Substitutions in a nanobody against a Gallaecimonas STAS domain protein

Target, a STAS domain-containing protein from Gallaecimonas: MERISLPQRLTVAQTPELWGSWKGFQKQELVVDVKDVHQVDVAGLQLLLKLKLANQLTWEAHSDALYQAASLAGVEAMLALPGQQEGQS

Starting nanobody, numbered sequentially along the chain: QVQLVESGGGVVQTGDSLMLSCTVSGHTISKNAAGWFRQTPRKQREFVAAIIGRYGFKIYGNSVKGRFTVSRDNAKNMVYLRMNSLKPEDTAVYFCAVSDTTEGPMTREEEYDYWGQGTQVTVSS

Predicted structure:
């Protein structure tokens, strides 16, 4: 089970390089550490969805930026992100 | 010619921290993959950690479970491995490796093009 530490920015600028590496992970259990993420756009969210669809992901730590971007884009439930507060959805 | 030189290995006790360094010459690490593997006599070489690409995302092997941190200094062309909460099972020869590409997960030894000679880490119980 590998652990991926996400970079600070998950935007269209980063996603081609990240996908080049991440497309090699299939049918694995991955831990994804989000603590450093502070900028996310739709391309970044789609990349995380592709990673989740190909693997079993466990999220680690919390990122307000990631949670808010996923919530605004309507993909929070699809990603299964933990809630921002104790009453997680 | 590409050369990788590891340093910082040694004998430590369970629970200690240690930092390994890898000096890379003849190859630029800032846009490529650089990583650490380890070898014990009874096992195949095991992936430990890698830092990948221009934006420096990181991947860690199963056995190090948040205890190790990989990093790099692009100006000095050096790769580091900080190892915390060391256990006897971390005893191994640690190898630094660098690749010409960032394509693929970079968690397998066949994906790396250049290798150091290794540094021994021994963790006493």
């Amino acid at each position: 089970m590998e652990r991926i530490s996400l970079p600070q920015r998950l935007t269209v600028a980063q996603t081609p390089e990240l996908w080049g590496s991440w497309k090699g992970f299939q049918k694995q259990e991955l831990v994804v550490d989000v603590k450093d993420v502070h900028q996310v756009d739709v391309a970044g969210l789609q990349l995380l969805l592709k990673l989740k669809l190909a693997n079993q992901l466990t999220w680690e730590a919390h990122s307000d930026a990631l949670y808010q971007a996923a919530s605004l884009a309507g993909v929070e439930a699809m990603l299964a992100l933990p809630g921002q507060q104790e009453g997680q959805s | 010619q590409v050369q990788l030189v590891e340093s910082g290995g040694g004998v430590v006790q369970t629970g200690d921290s240690l930092m390994l360094s890898c000096t890379v010459s003849g190859h630029t690490i800032s846009k490529n993959a650089a990583g650490w593997f380890r070898q014990t006599p009874r096992k195949q070489r095991e992936f430990v950690a890698a830092i990948i690409g221009r934006y420096g995302f990181k991947i860690y092997g199963n056995s190090v479970k948040g205890r190790f941190t990989v990093s790099r200094d692009n100006a000095k062309n050096m790769v580091y491995l900080r190892m915390n909460s060391l256990k006897p099972e971390d005893t191994a020869v640690y190898f630094c490796a660098v690749s010409d590409t960032t394509e693929g997960p970079m968690t397998r030894e066949e994906e790396y093009d250049y290798w150091g000679q290794g540094t021994q880490v021994t963790v006493s119980s």

Every structure and effect described here was computed, and none was confirmed by experiment.

Round 1. F57E replaced a phenylalanine in the binder's CDR2 that lay against target P7, L18, S21 and W22. It was predicted to weaken binding, so the starting design remained the running best. The glutamate touched target I4, L18 and W22 and hydrogen-bonded to W22, but gave up P7 and S21. That bond probably could not repay the cost of putting a charge among largely nonpolar side chains.

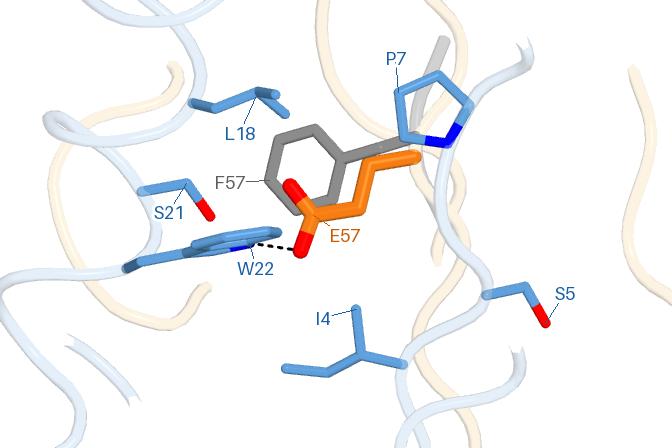
F57E near target P7, L18, S21 and W22, with the old side chain gray, the new one orange and target residues blue. Dashes in these pictures mark polar contacts in a single prediction; the text goes by what most predictions agree on, which may be fewer bonds.

Round 2. Y55H+G104P changed a CDR2 tyrosine resting on target Q14 and a CDR3 glycine whose backbone hydrogen-bonded to target G20 and S21. Predicted affinity fell sharply, and the pair was dropped. The complex could not be modelled reliably. Proline lacks an amide hydrogen and restricts the backbone, which may have disturbed CDR3, but the two effects could not be separated.

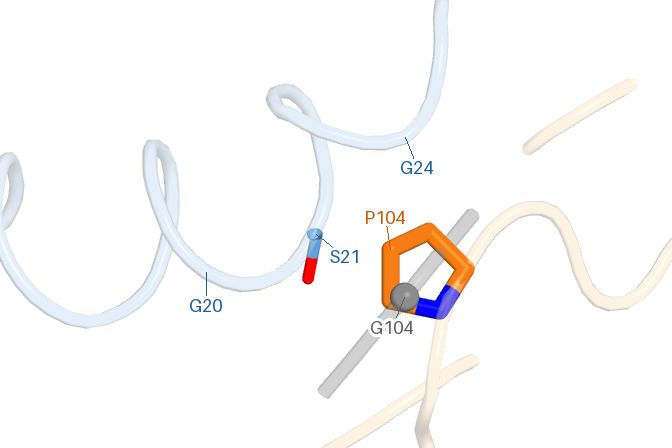
G104P beside target G20, S21 and G24.

Round 3. Y55N+P105Y altered the same tyrosine by target Q14, along with a CDR3 proline that sat against target G24 and F25. The variant was predicted to bind far more weakly and was discarded. Again no dependable arrangement of the chains emerged. Trading a compact, rigid proline for a bulky ring might have spoiled the fit, though the asparagine could also have been responsible.

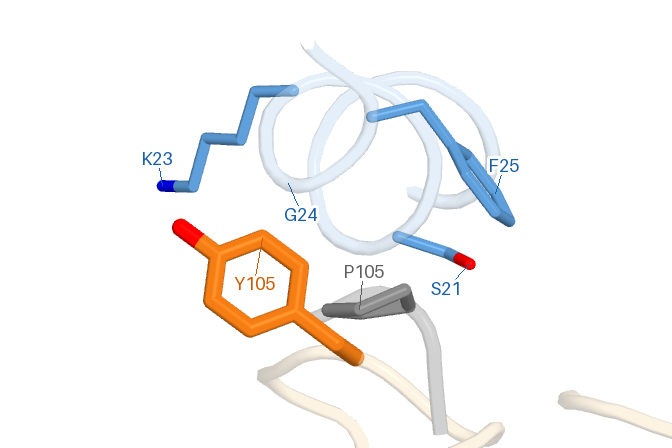
P105Y, overlaid on the earlier design's pose, near target S21, K23, G24 and F25.

Round 4. Y55I changed only the tyrosine that leaned on target Q14. It was predicted to strengthen binding greatly and became the running best. Isoleucine kept Q14, added target P7, E17 and L18, and made a backbone hydrogen bond to E17. A shorter, branched side chain apparently settled against the target helix where the long ring had not.

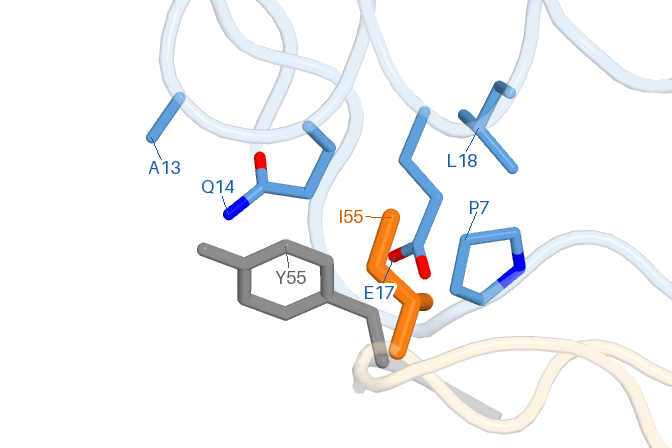
Y55I among target P7, Q14, E17 and L18.

Round 5. I55H replaced the new isoleucine, which touched target P7, Q14, E17 and L18. This was predicted to be very damaging, and I55 stayed. Histidine kept Q14 and E17 and hydrogen-bonded to the backbone of target A13, but lost P7 and L18. Those nonpolar contacts seemed to be worth more than the added bond.

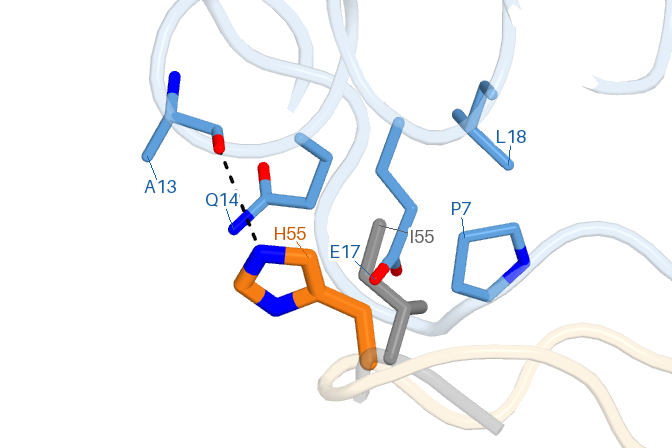
I55H among target P7, A13, Q14, E17 and L18.

Round 6. R54L changed a CDR2 arginine that hydrogen-bonded to target E17 through its backbone. It was predicted to be tolerated, with essentially no change, and the running best kept R54. Leucine made the same bond, as one would expect of a contact that does not use the side chain.

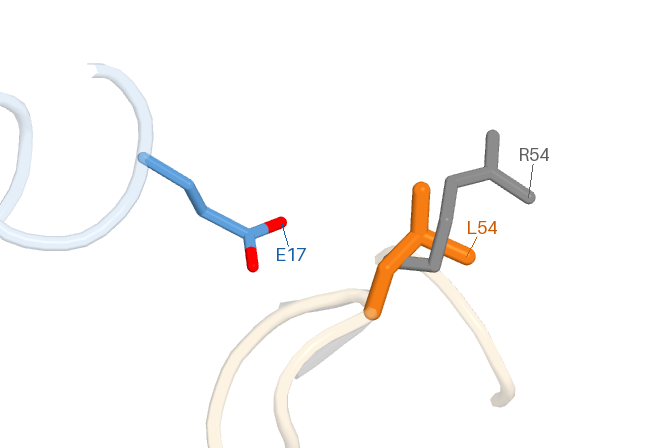
R54L beside target E17.

Round 7. K58S shortened a CDR2 lysine whose backbone paired with that of target S5, in a strand. Predicted affinity fell, so K58 was retained. Serine preserved the hydrogen bond, leaving the contacts with no explanation for the loss.

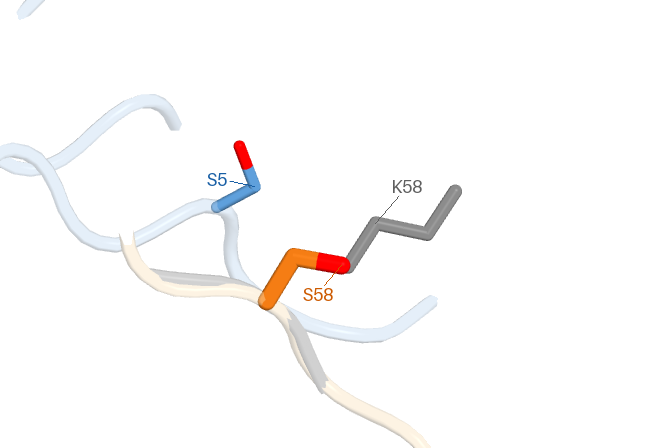
K58S beside target S5.

Round 8. G104D put an aspartate in place of the CDR3 glycine bonded to target G20 and S21. It was predicted to impair binding severely and was not kept. No reliable complex was obtained, this time from a single substitution. A carboxylate so close to the target helix may have been hard either to accommodate or to keep hydrated.

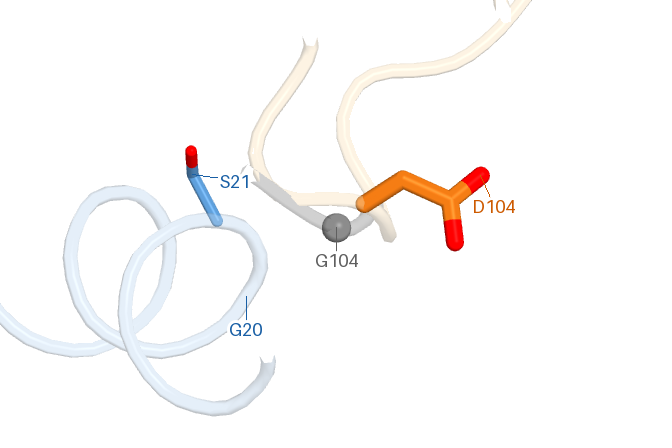
G104D beside target G20 and S21.

Round 9. F57L replaced the ring that, in the running best, contacted target L18, S21 and W22. The variant was predicted to bind more weakly, and F57 stayed. Leucine held L18 and W22 but not S21; binder I55 also lost target P7, and binder G104 its bond to S21. Being nonpolar was apparently not enough here, and the ring may have helped seat both loops.

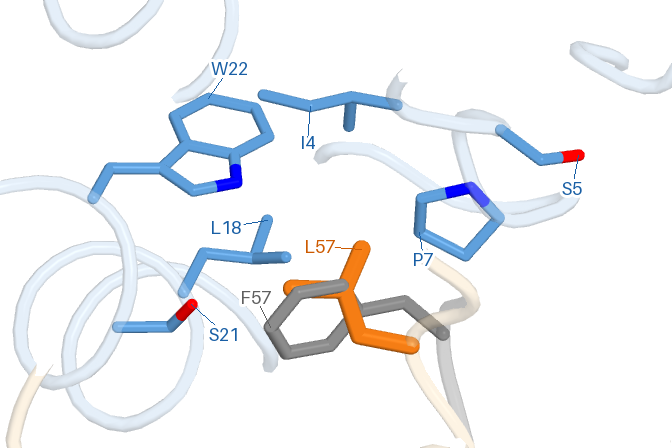
F57L near target P7, L18, S21 and W22.

Round 10. G104T+T107N changed the glycine bonded to target G20 and S21 and a CDR3 threonine lying against target E2 and F25. Predicted affinity fell steeply, and both were rejected. T104 kept only the S21 bond, while N107 hydrogen-bonded to E2 but left F25. Elsewhere, binder R54 gained a salt bridge to target E17 and binder I59 lost E2. Crowding at 104 or lost cover over F25 could have outweighed the polar gains.

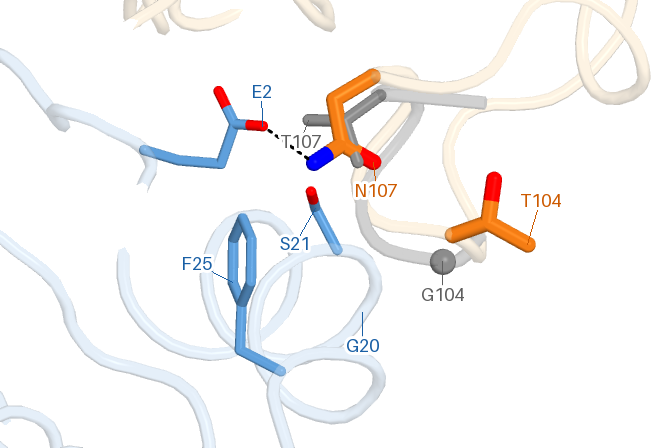
G104T+T107N near target E2, G20, S21 and F25.

Round 11. T102N altered a CDR3 threonine that only grazed target G20 and S21. Predicted affinity was about the same, and T102 remained. Asparagine made a hydrogen bond to target E17, but at the interface's edge such a bond probably did little more than replace one to water.

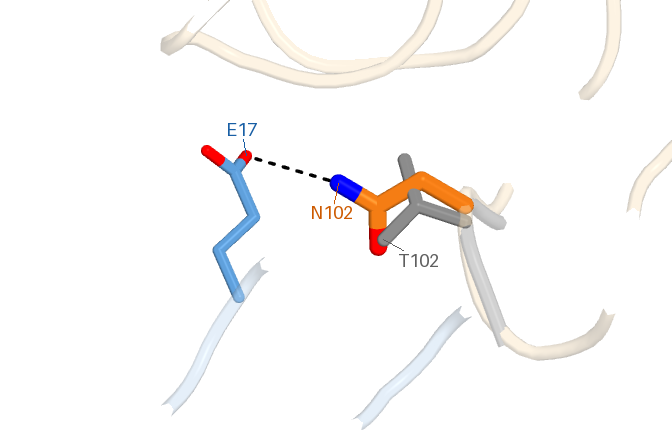
T102N beside target E17.

Round 12. I55T exchanged the isoleucine against target P7, Q14, E17 and L18 for another side chain branched at the beta carbon. It was predicted to improve binding and became the running best. Threonine kept P7, Q14, L18 and the backbone bond to E17, and traded packing against E17 for a side-chain hydrogen bond. Unlike histidine, it seemed to add a polar contact without sacrificing the nonpolar fit.

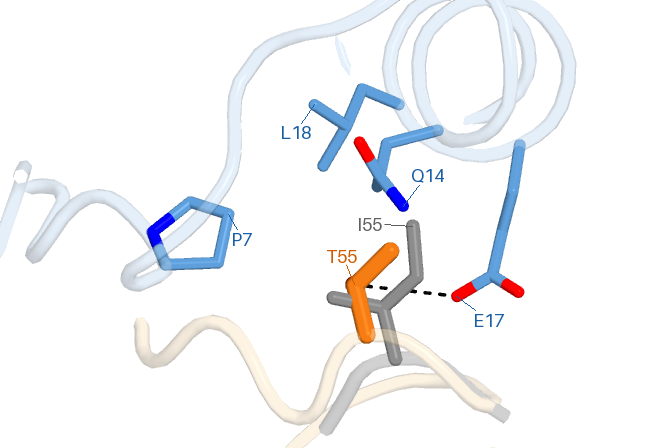
I55T among target P7, Q14, E17 and L18.

Round 13. F57I replaced the ring, which now touched target P7, L18, S21 and W22. It was predicted to weaken binding greatly and was dropped. Isoleucine reached target I4 and L6 as well as P7, L18 and W22, but lost S21, and binder T55 swapped contact with P7 for E17. Touching more residues evidently did not amount to fitting better, perhaps because this site suited a flat ring.

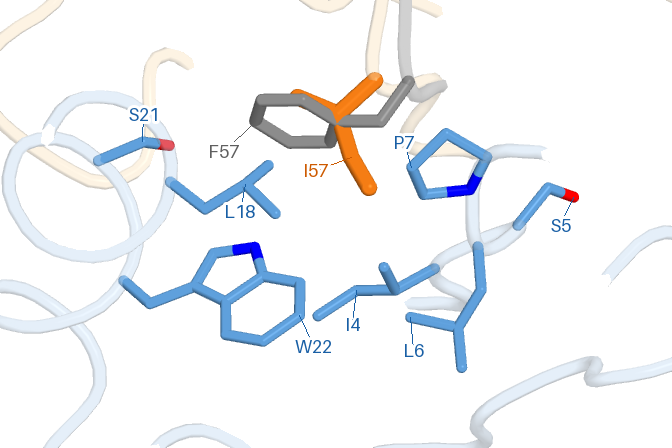
F57I near target I4, L6, P7, L18, S21 and W22.

Round 14. T102Y enlarged the threonine that lay at the fringe of target E17, G20 and S21. This was predicted to be damaging, so the running best stood. The tyrosine rested against E17, as did binder T55, but binder E103 lost contact with target G20. The ring may have nudged CDR3 out of place.

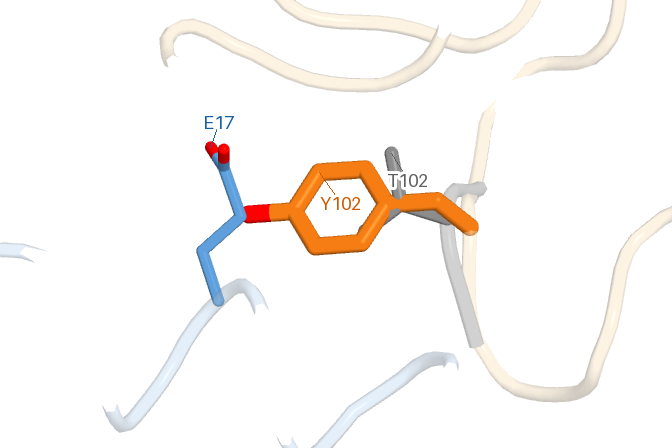
T102Y beside target E17.

Round 15. T102S removed a methyl group from the same threonine, only loosely in touch with target E17, G20 and S21. Predicted affinity fell, and the substitution was set aside. Serine brushed the same residues, so the contacts did not account for the difference.

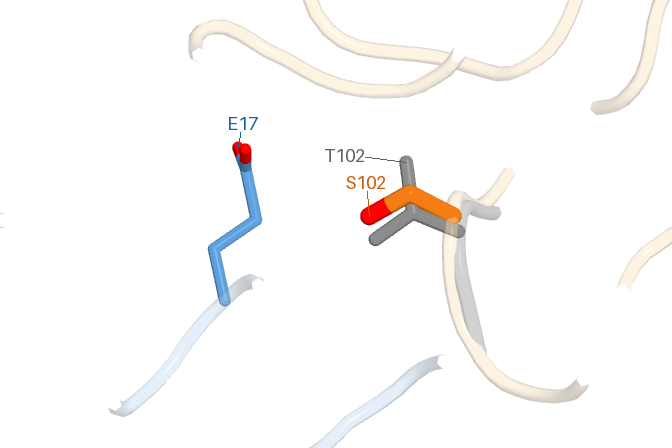
T102S beside target E17.

Round 16. K58F put a ring on the binder residue whose backbone paired with target S5. It was predicted to impair binding, and K58 stayed. Phenylalanine kept the bond and added contact with S5. Since serine had also done worse, lysine's charge or flexibility may have mattered, although no contact showed how.

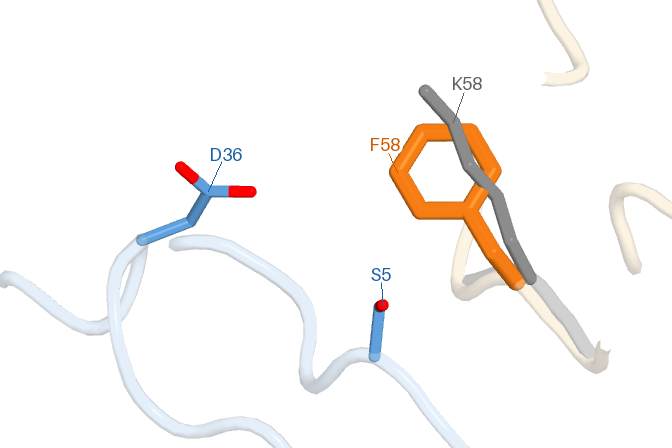
K58F near target S5 and D36.

Round 17. F57S+G104L changed both the ring against target P7, L18, S21 and W22 and the glycine bonded to G20 and S21. The variant was predicted to bind more weakly and was not carried forward. S57 made only glancing contacts, and L104 kept just the S21 bond. Binder T102 gained a backbone bond to S21, while binder E103 lost G20. Removing the ring was a plausible cause, but leucine's share was unknown.

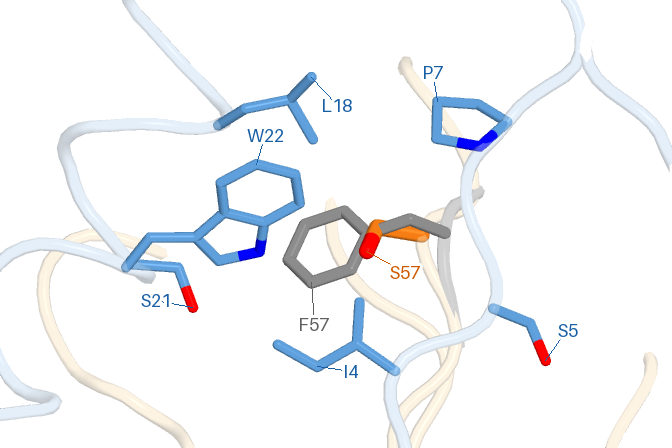
F57S near target P7, L18, S21 and W22.

Round 18. F57W+I59F enlarged that same ring and a CDR2 isoleucine lying against target E2 and F25. Together they were predicted to weaken binding, and neither was kept. W57 retained the old contacts and added target I4 and F25, while F59 added target R3 and I4. In CDR3, however, E103 lost target G20, G104 lost its S21 bond and T107 lost F25, although T102 gained a bond to S21. The added bulk in CDR2 may have displaced the neighboring loop.

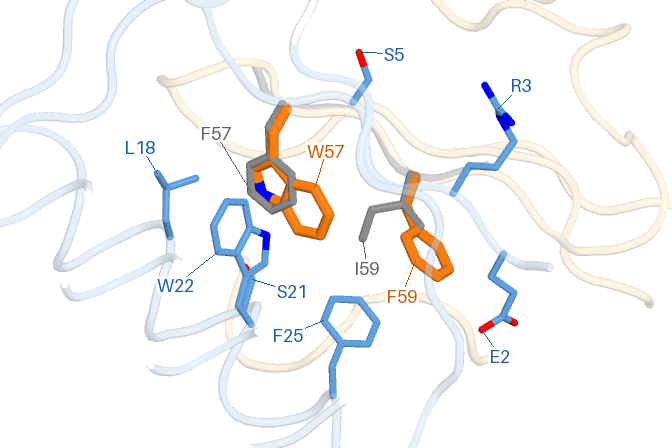
F57W+I59F near target E2, R3, L18, S21, W22 and F25.

Round 19. I59V+G104A trimmed the isoleucine against target E2 and F25 and added a methyl group to the glycine bonded to G20 and S21. The pair was predicted to be advantageous and became the running best. V59 only skimmed target R3, I4 and F25, and A104 kept the S21 bond without the one to G20. No new interaction explained the gain. Valine may have eased crowding, or alanine steadied the loop, but neither was tried alone.

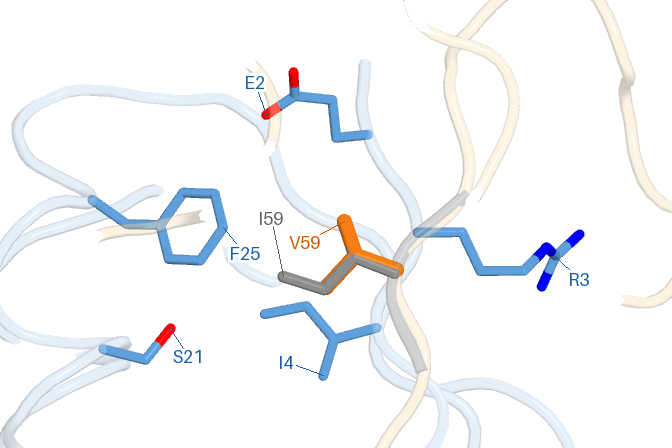
I59V near target E2, R3, I4 and F25.

The best design overall carried Y55T+I59V+G104A. Its interface was modelled with confidence, and it was predicted to bind far more tightly than the start.

Final nanobody: QVQLVESGGGVVQTGDSLMLSCTVSGHTISKNAAGWFRQTPRKQREFVAAIIGRTGFKVYGNSVKGRFTVSRDNAKNMVYLRMNSLKPEDTAVYFCAVSDTTEAPMTREEEYDYWGQGTQVTVSS

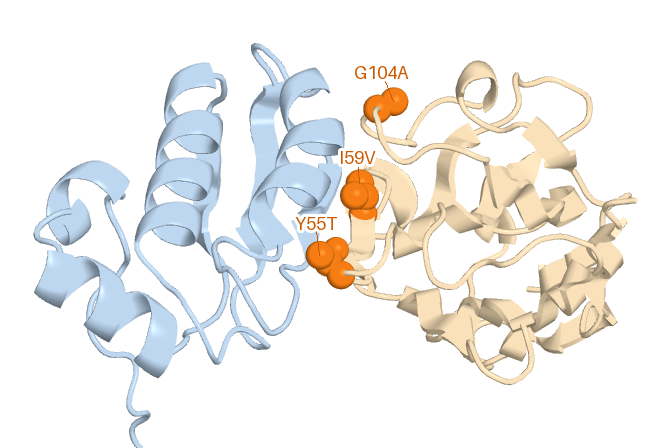
The whole final complex, with the target pale blue, the binder pale orange and the side chains that differ from the start as orange spheres.

Against this target, the predictions favored a closely fitted CDR2. Binder position 55 did best with a compact, beta-branched side chain reaching target P7, Q14 and L18, especially threonine, which also hydrogen-bonded to E17. Position 57 favored phenylalanine against target L18, S21 and W22, and every variant that replaced it fared worse. The backbones of binder K58 and Y60 paired with target S5 and R3, and lysine was preferred at 58. Position 54 bonded through its backbone and accepted leucine as readily as arginine.

In CDR3, the predictions favored glycine at 104, or alanine alongside valine at 59, with the backbone bonded to target S21. The best design also kept binder E103 in a salt bridge with target K23, and P105 and T107 against target F25, though none of these was changed alone. No replacement bettered threonine at 102. The choices to avoid were histidine at 55, charged or aliphatic side chains at 57, aspartate at 104 and, less certainly, anything else larger than alanine there or added bulk at 57 and 59 together. Extra contacts were predicted to help only when the existing fit survived.